The target is the TLP18.3, Psb32 and MOLO-1 founding protein of phosphatase from Nakamurella panacisegetis.

Target sequence: MSGPAHGSEKAGPAEVVHKLACSAGRVDNPPAPIASGATLPDMHPPNASQAMEIPLRTGAELLERVSSLVGRAITARQVWVMFLDRQRRQMPVLIPIGDTPPRPRADMIGGLMNMISRVLDQQAPGGSAVLALERWGPSRATRSDQVWTDALIDGAERAGVELAGLFLVTSDDIRSALGSELS

Starting nanobody, numbered sequentially along the chain: QVQLQQSGGGLVQAGGSLRLSCAASGRTSSIISFGWFRQAPGKEREFVGGILWEGGSTTYADSVRGRFTISRDDAKATVYLQMNSLKPEDTAVYYCATRVLVSSGGLQVLEIIWGQGTQVTVSS

The predicted pose of the binder on its target:
Amino acid sequence: MSGPAHGSEKAGPAEVVHKLACSAGRVDNPPAPIASGATLPDMHPPNASQAMEIPLRTGAELLERVSSLVGRAITARQVWVMFLDRQRRQMPVLIPIGDTPPRPRADMIGGLMNMISRVLDQQAPGGSAVLALERWGPSRATRSDQVWTDALIDGAERAGVELAGLFLVTSDDIRSALGSELS
Amino acid sequence: QVQLQQSGGGLVQAGGSLRLSCAASGRTSSIISFGWFRQAPGKEREFVGGILWEGGSTTYADSVRGRFTISRDDAKATVYLQMNSLKPEDTAVYYCATRVLVSSGGLQVLEIIWGQGTQVTVSS
């Protein structure tokens, strides 16, 4: 039941990250580790092994990757967590953070950032996080979206977590929430 | 590949209750979450509530909080919407949707699969 069928190999990075997130108590029964794909020349999603080798250096590259991984909103509010290593290669894990009220509580943000910091320290030293805030509704940012994105940015700064990206995922589109704000 | 089959709708008087079911088949190990939506005639589809498959964390729209409850049966890959204290305003076609992990060329992505819809009518 445990481990791969092809011999005695160590748990992969996604499995280790998933276990660390669960033990930190910040993820309500997260799903099994999710492998990410590689970028292909056209619109095709890349293979998982190729994706983990291709650095995601620009906001446009990150947006495209998040769009292919998350899609469009089907929940009222959920935060998704992804990780990049020091070379900005995506780790093959996608962690849902549920139970996200319209206004974040400081202890929720602190706990989330502590979990992210531990994962990065143990599995991707010098790495960064990519966050997506999913919520059902039209693309225009709400007050709640602004409060959430500000809290995530401030929380990351306080915890020393580098945010490589922060995205708002709505029913209509996905777009960056870093830098220019959602005003 | 995942398919959804809904059941359980019908006609009920105000104040009554109904339980909707949404059963997934196919590659159900790929299911990440379910959402319930509804659409009344002439209105846009609106979110009712959702559940993360692992852990069972739920979220509800304000208009149904306290009256509707989402639950699941892991073995049957089925999610339920228990609707209590029904009002005429709850009259709509109810849809379930699931977000699933799909591998395409080795890349895992999340896709949304919609159920066929079921009519709920609440008479005054």

All structures and binding outcomes here come from computational prediction, not from measurement.

The first trial is E54D, in the binder's CDR2, and it is predicted to bind on par with the template, meaning the best design so far. E54 rests against target N29 and P30. Aspartate keeps the charge but is one carbon shorter and only grazes P30. The binder moves, and its L52 leaves target Q78. These contacts seem to cost little, and the template keeps E54.

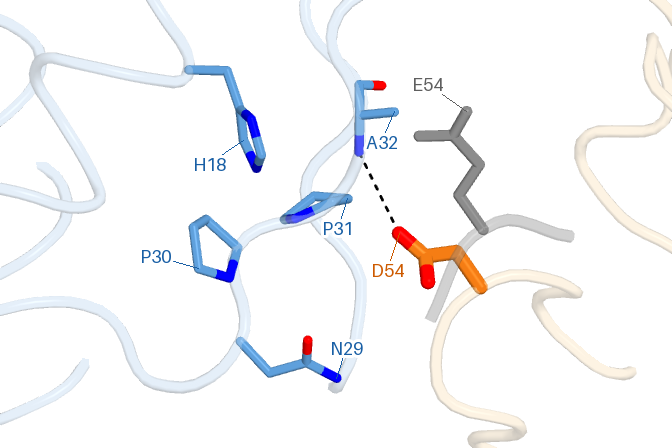
E54D near target N29 and P30, with the old side chain in gray, the new one in orange and target residues in blue. In every panel, a dashed line is a polar contact in that particular model; a bond that most other predictions lack is treated as absent in the text.

Next comes L52G+T98F, which is predicted to be detrimental to binding. In the template, L52 of CDR2 lies against target Q78, while T98 of CDR3 just brushes target I74. The variant cannot be placed reliably on the target. Glycine removes a side chain and phenylalanine adds bulk, and either could be responsible, so neither is kept.

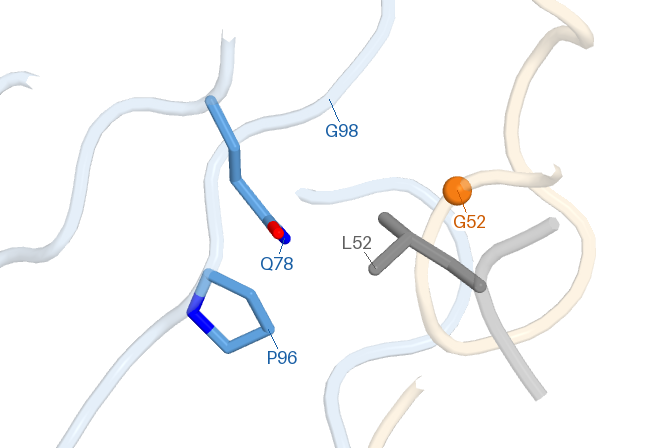
L52G beside target Q78, P96 and G98, with the variant laid onto the earlier pose.

According to the prediction, L52P binds worse than the template. The leucine's contact with target Q78 gives way to an uncertain binding mode. Proline restricts the backbone and lacks an amide hydrogen, so it may distort the start of CDR2. L52 stays.

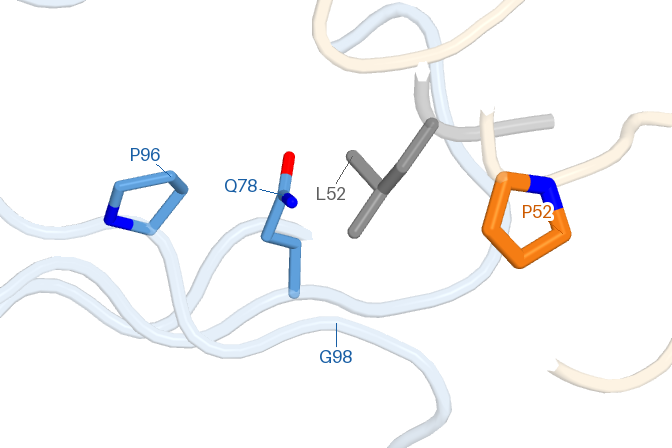
L52P beside target Q78, P96 and G98.

For E54W, the computed effect on binding is negative. A large indole replaces the flexible glutamate next to target N29 and P30, and no dependable complex emerges. Since aspartate is tolerated here, the likely problem is added bulk or lost charge. The substitution is dropped.

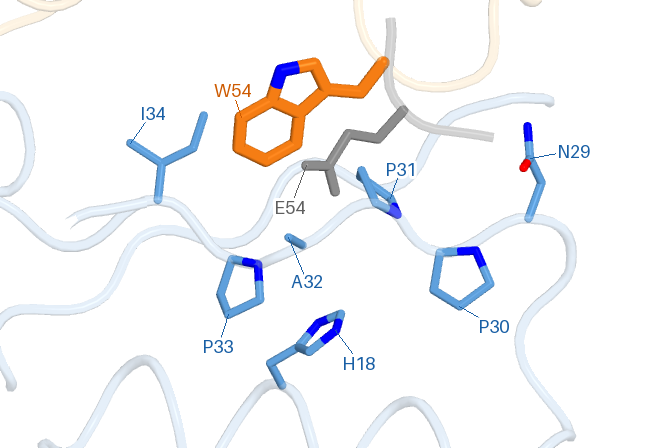
E54W near target N29, P30 and P31.

The predicted verdict on G55Q+R99H is reduced binding. G55 in CDR2 hardly meets target D28, but R99 in CDR3 forms a salt bridge with target E134, hydrogen bonds to the backbone of V70 and R72, and leans on I74. The variant has no trustworthy placement. Histidine, shorter and mostly uncharged, is the natural suspect, although the pair cannot be separated. Both are discarded.

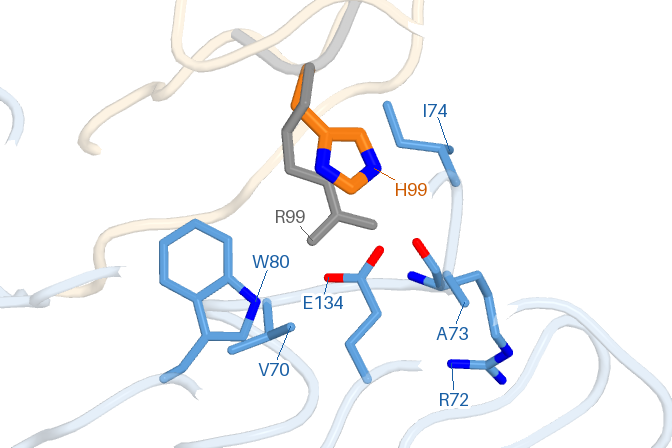
R99H among target V70, R72, I74 and E134, with the variant laid onto the earlier pose.

The model says V109E weakens the interface. This CDR3 valine sits against S68 and L69 in a target helix, and with glutamate the binder's position becomes unclear. Pressing a charge against a leucine probably costs hydration with nothing in return. V109 remains.

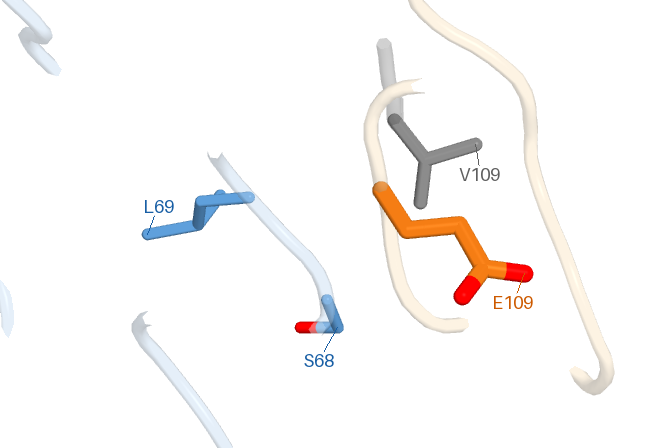
V109E beside target S68 and L69.

L52Y+G55S is predicted to bind more tightly than the template. Where L52 met target Q78, Y52 lies against T75 and D99 and hydrogen bonds to the backbone of R77. Binder residue 55 trades a faint contact with target D28 for one with D99, and as the binder resettles, its S57 gains a hydrogen bond to D99. Tyrosine's combination of ring and hydroxyl plausibly suits this polar surface, but the credit belongs to the pair. This variant becomes the template.

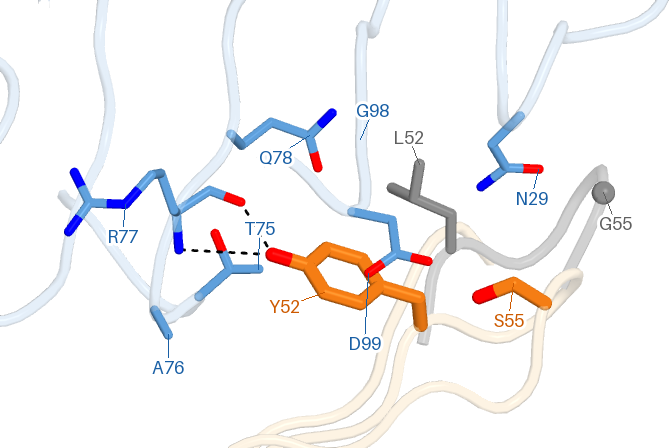
L52Y+G55S near target T75, R77, Q78 and D99.

As far as predicted binding goes, S33I is highly detrimental. The small CDR1 serine only skims target I74 and T75, and isoleucine leaves the complex without a reliable structure. A light contact need not mean spare room, and the larger side chain may crowd this target loop. S33 is retained.

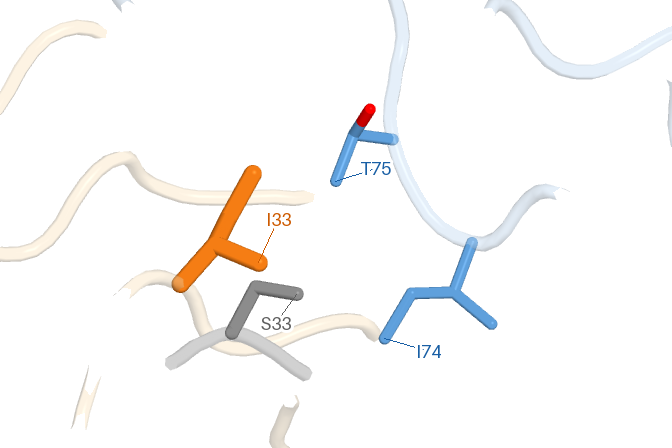
S33I beside target I74 and T75.

According to the prediction, R99Y binds far worse than the template. The arginine reaches past target I74 to the backbone of R72 and the carboxylate of E134. Tyrosine cannot form that salt bridge, and no convincing placement is found. This time the substitution stands alone, which suggests that a long, positive side chain matters here. R99 stays.

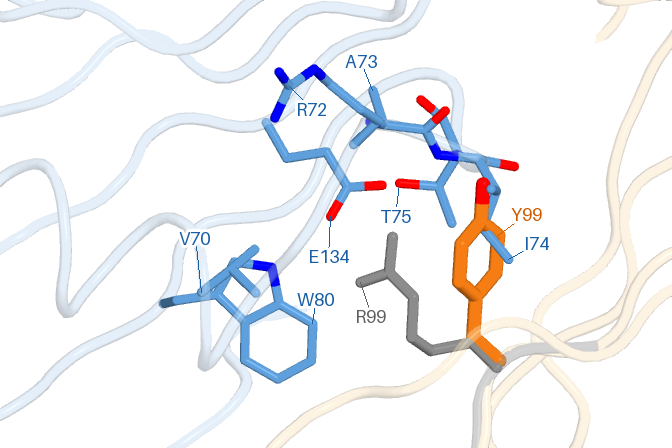
R99Y among target R72, I74 and E134, with the variant laid onto the earlier pose.

For L110Y, in CDR3, the computed effect is strongly positive. Both residues make a backbone-to-backbone hydrogen bond with target L69 and touch W80 and L94. Tyrosine exchanges the contact with target V70 for one with P96, and binder R99 regains its hydrogen bond to the V70 backbone. A flat ring may fit this hydrophobic patch more comfortably than a branched leucine. Y110 joins the template.

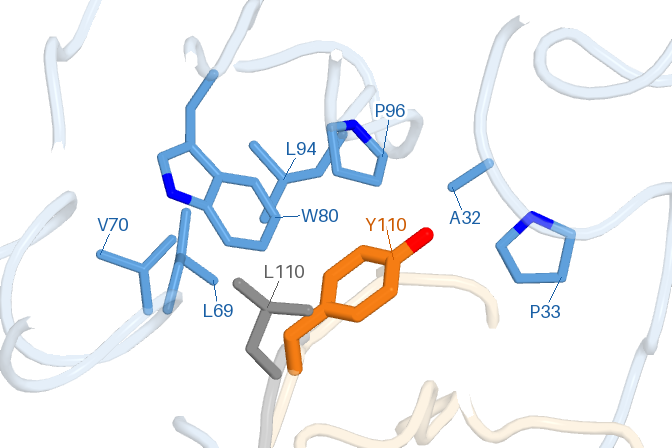
L110Y among target L69, V70, W80, L94 and P96.

The predicted verdict on S103L is improved binding. The CDR3 serine grazes target L40, whereas the leucine has no lasting contact at all. The binder adjusts, however, and its Q108 comes to rest against target P92. The benefit may therefore be indirect, through the shape of the loop. L103 is carried forward.

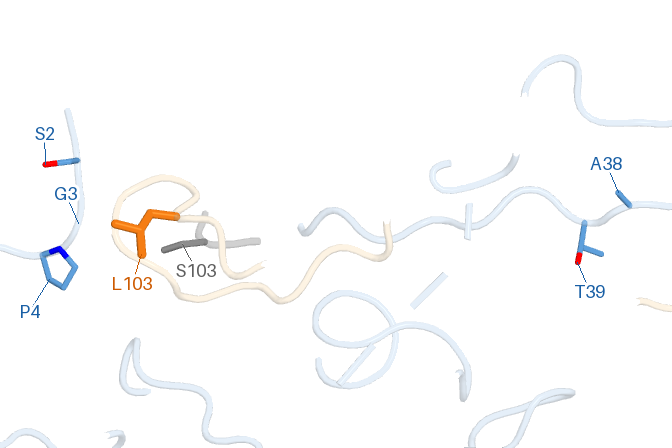
S103L with target S2, G3, P4, A38 and T39.

The model says L101I greatly weakens the interface. L101 in CDR3 has no stable partner on the target, while I101 meets P31 and the binder repositions. Binder S57 gains contact with target D99 and Y110 bonds to the L94 backbone, but S55 loses a hydrogen bond to D99 and Q108 leaves P92. These exchanges do not clearly explain so large a drop. L101 stays.

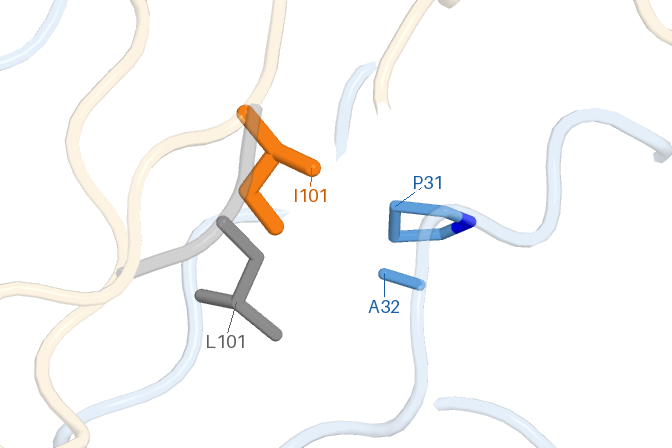
L101I near target P31 and A32.

The double reversion Y52L+Y110L is expected to bind far more loosely than the template. L52 touches target T75, Q78 and D99 but cannot make the tyrosine's hydrogen bond to R77. L110 keeps the backbone bond to target L69 and trades P96 for L69 and V70. In the altered complex, binder I32 loses target P96, and S57 and Q108 lose hydrogen bonds to D99 and P92. The result agrees with the earlier gains without apportioning them, and both tyrosines remain.

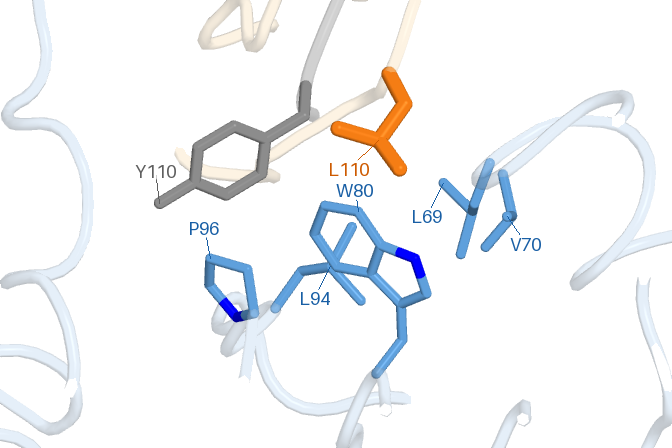
Y110L among target L69, V70, W80, L94 and P96.

As far as binding goes, S33T is predicted to be neutral. Threonine firms up the serine's light touch on target T75, and binder R99 adds a contact with V70, to no evident advantage. Set beside isoleucine, this suggests that the site accepts small hydroxyl-bearing residues but not a larger hydrophobic one. The template keeps S33.

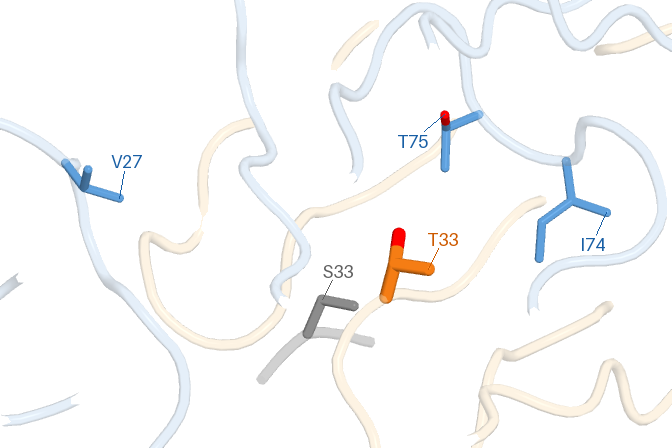
S33T near target V27, I74 and T75.

According to the prediction, L101I+V109S binds about as well as the template. Here I101 makes no consistent target contact, and S109 lies against target L69 as valine did. The binder again moves, gaining the S57 contact with target D99 and the Y110 bond to L94 while Q108 loses P92, but S55 is spared the loss of its bond. Serine apparently offsets the harm of L101I alone, for reasons the contacts leave unclear. Neither substitution is adopted.

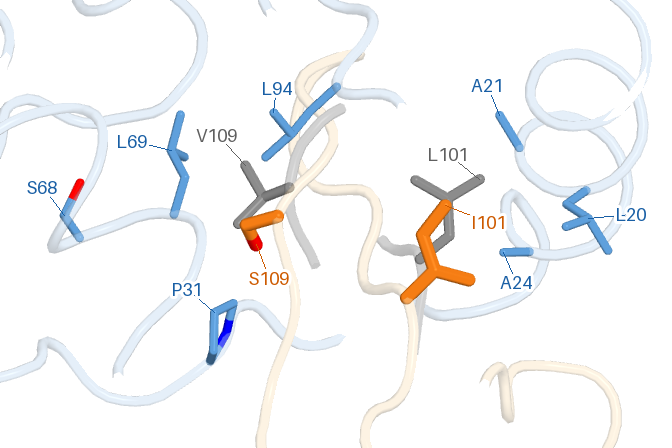
L101I+V109S near target P31, S68, L69 and L94.

For S104E, the computed effect is negative. The CDR3 serine lightly touches target P45 and A48, and glutamate retains only the touch on A48. The binder shifts, with S57 gaining contact with target D99 and Q108 leaving P92. That same exchange occurs in the neutral trial just before, so an unpaired charge may be the better explanation. S104 is kept.

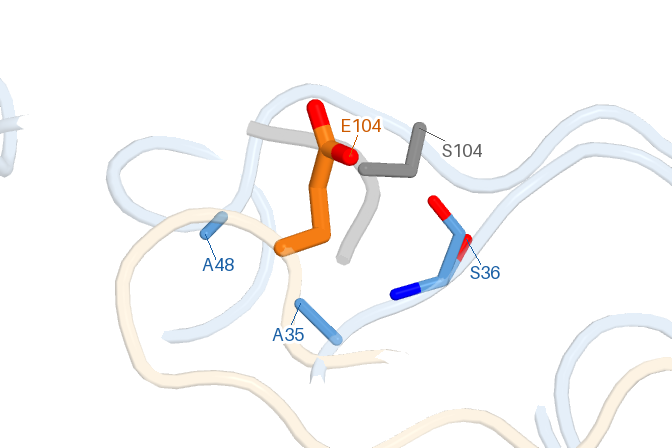
S104E near target A35, S36 and A48, with the old binder laid onto the new pose.

The predicted verdict on Y110A is essentially unchanged binding. Alanine keeps the backbone bond to target L69 and the contact with W80, and picks up V70 in place of L94 and P96. As the binder reseats, its I32 reaches target W80 and its L101 reaches L94, although Q108 loses P92. Neighbours seem to cover for the missing ring, so tyrosine's advantage over leucine may reflect shape more than size. The template keeps Y110.

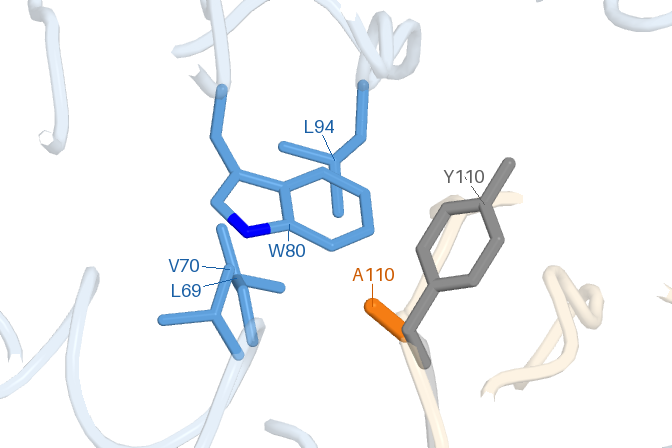
Y110A among target L69, V70, W80 and L94, with the old binder laid onto the new pose.

The best design overall carries L52Y+G55S+S103L+L110Y. It has a confidently modelled interface and is predicted to bind far better than the starting nanobody.

Final sequence: QVQLQQSGGGLVQAGGSLRLSCAASGRTSSIISFGWFRQAPGKEREFVGGIYWESGSTTYADSVRGRFTISRDDAKATVYLQMNSLKPEDTAVYYCATRVLVLSGGLQVYEIIWGQGTQVTVSS

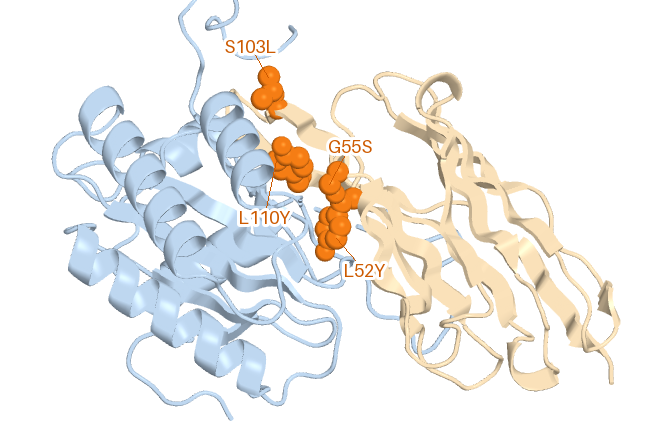
The whole final complex, with the target in pale blue, the binder in pale orange and side chains that differ from the start as orange spheres.

For this target, the predictions favor a CDR3 anchored by arginine at 99, which pairs with target E134 and bonds to the backbone of V70 and R72. Binder residues 108 and 110 add backbone hydrogen bonds to target P92 and L69. Position 110 faces the hydrophobic patch of target W80, L94 and P96, where tyrosine beats leucine and alanine can also serve. In CDR2, the favored combination is Y52 with S55, the tyrosine bonding to the target R77 backbone while S55 and S57 bond to D99. Leucine at 103 seems to help indirectly. Binder F37, F47 and I112 cover target I74, A76 and W136, though no trial varies them.

The predictions also favor a small polar residue at binder position 33, an acidic one at 54 and an uncharged one at 109. They argue against replacing R99, and against proline at 52, tryptophan at 54, isoleucine at 33, glutamate at 104 or 109, and isoleucine at 101 on its own.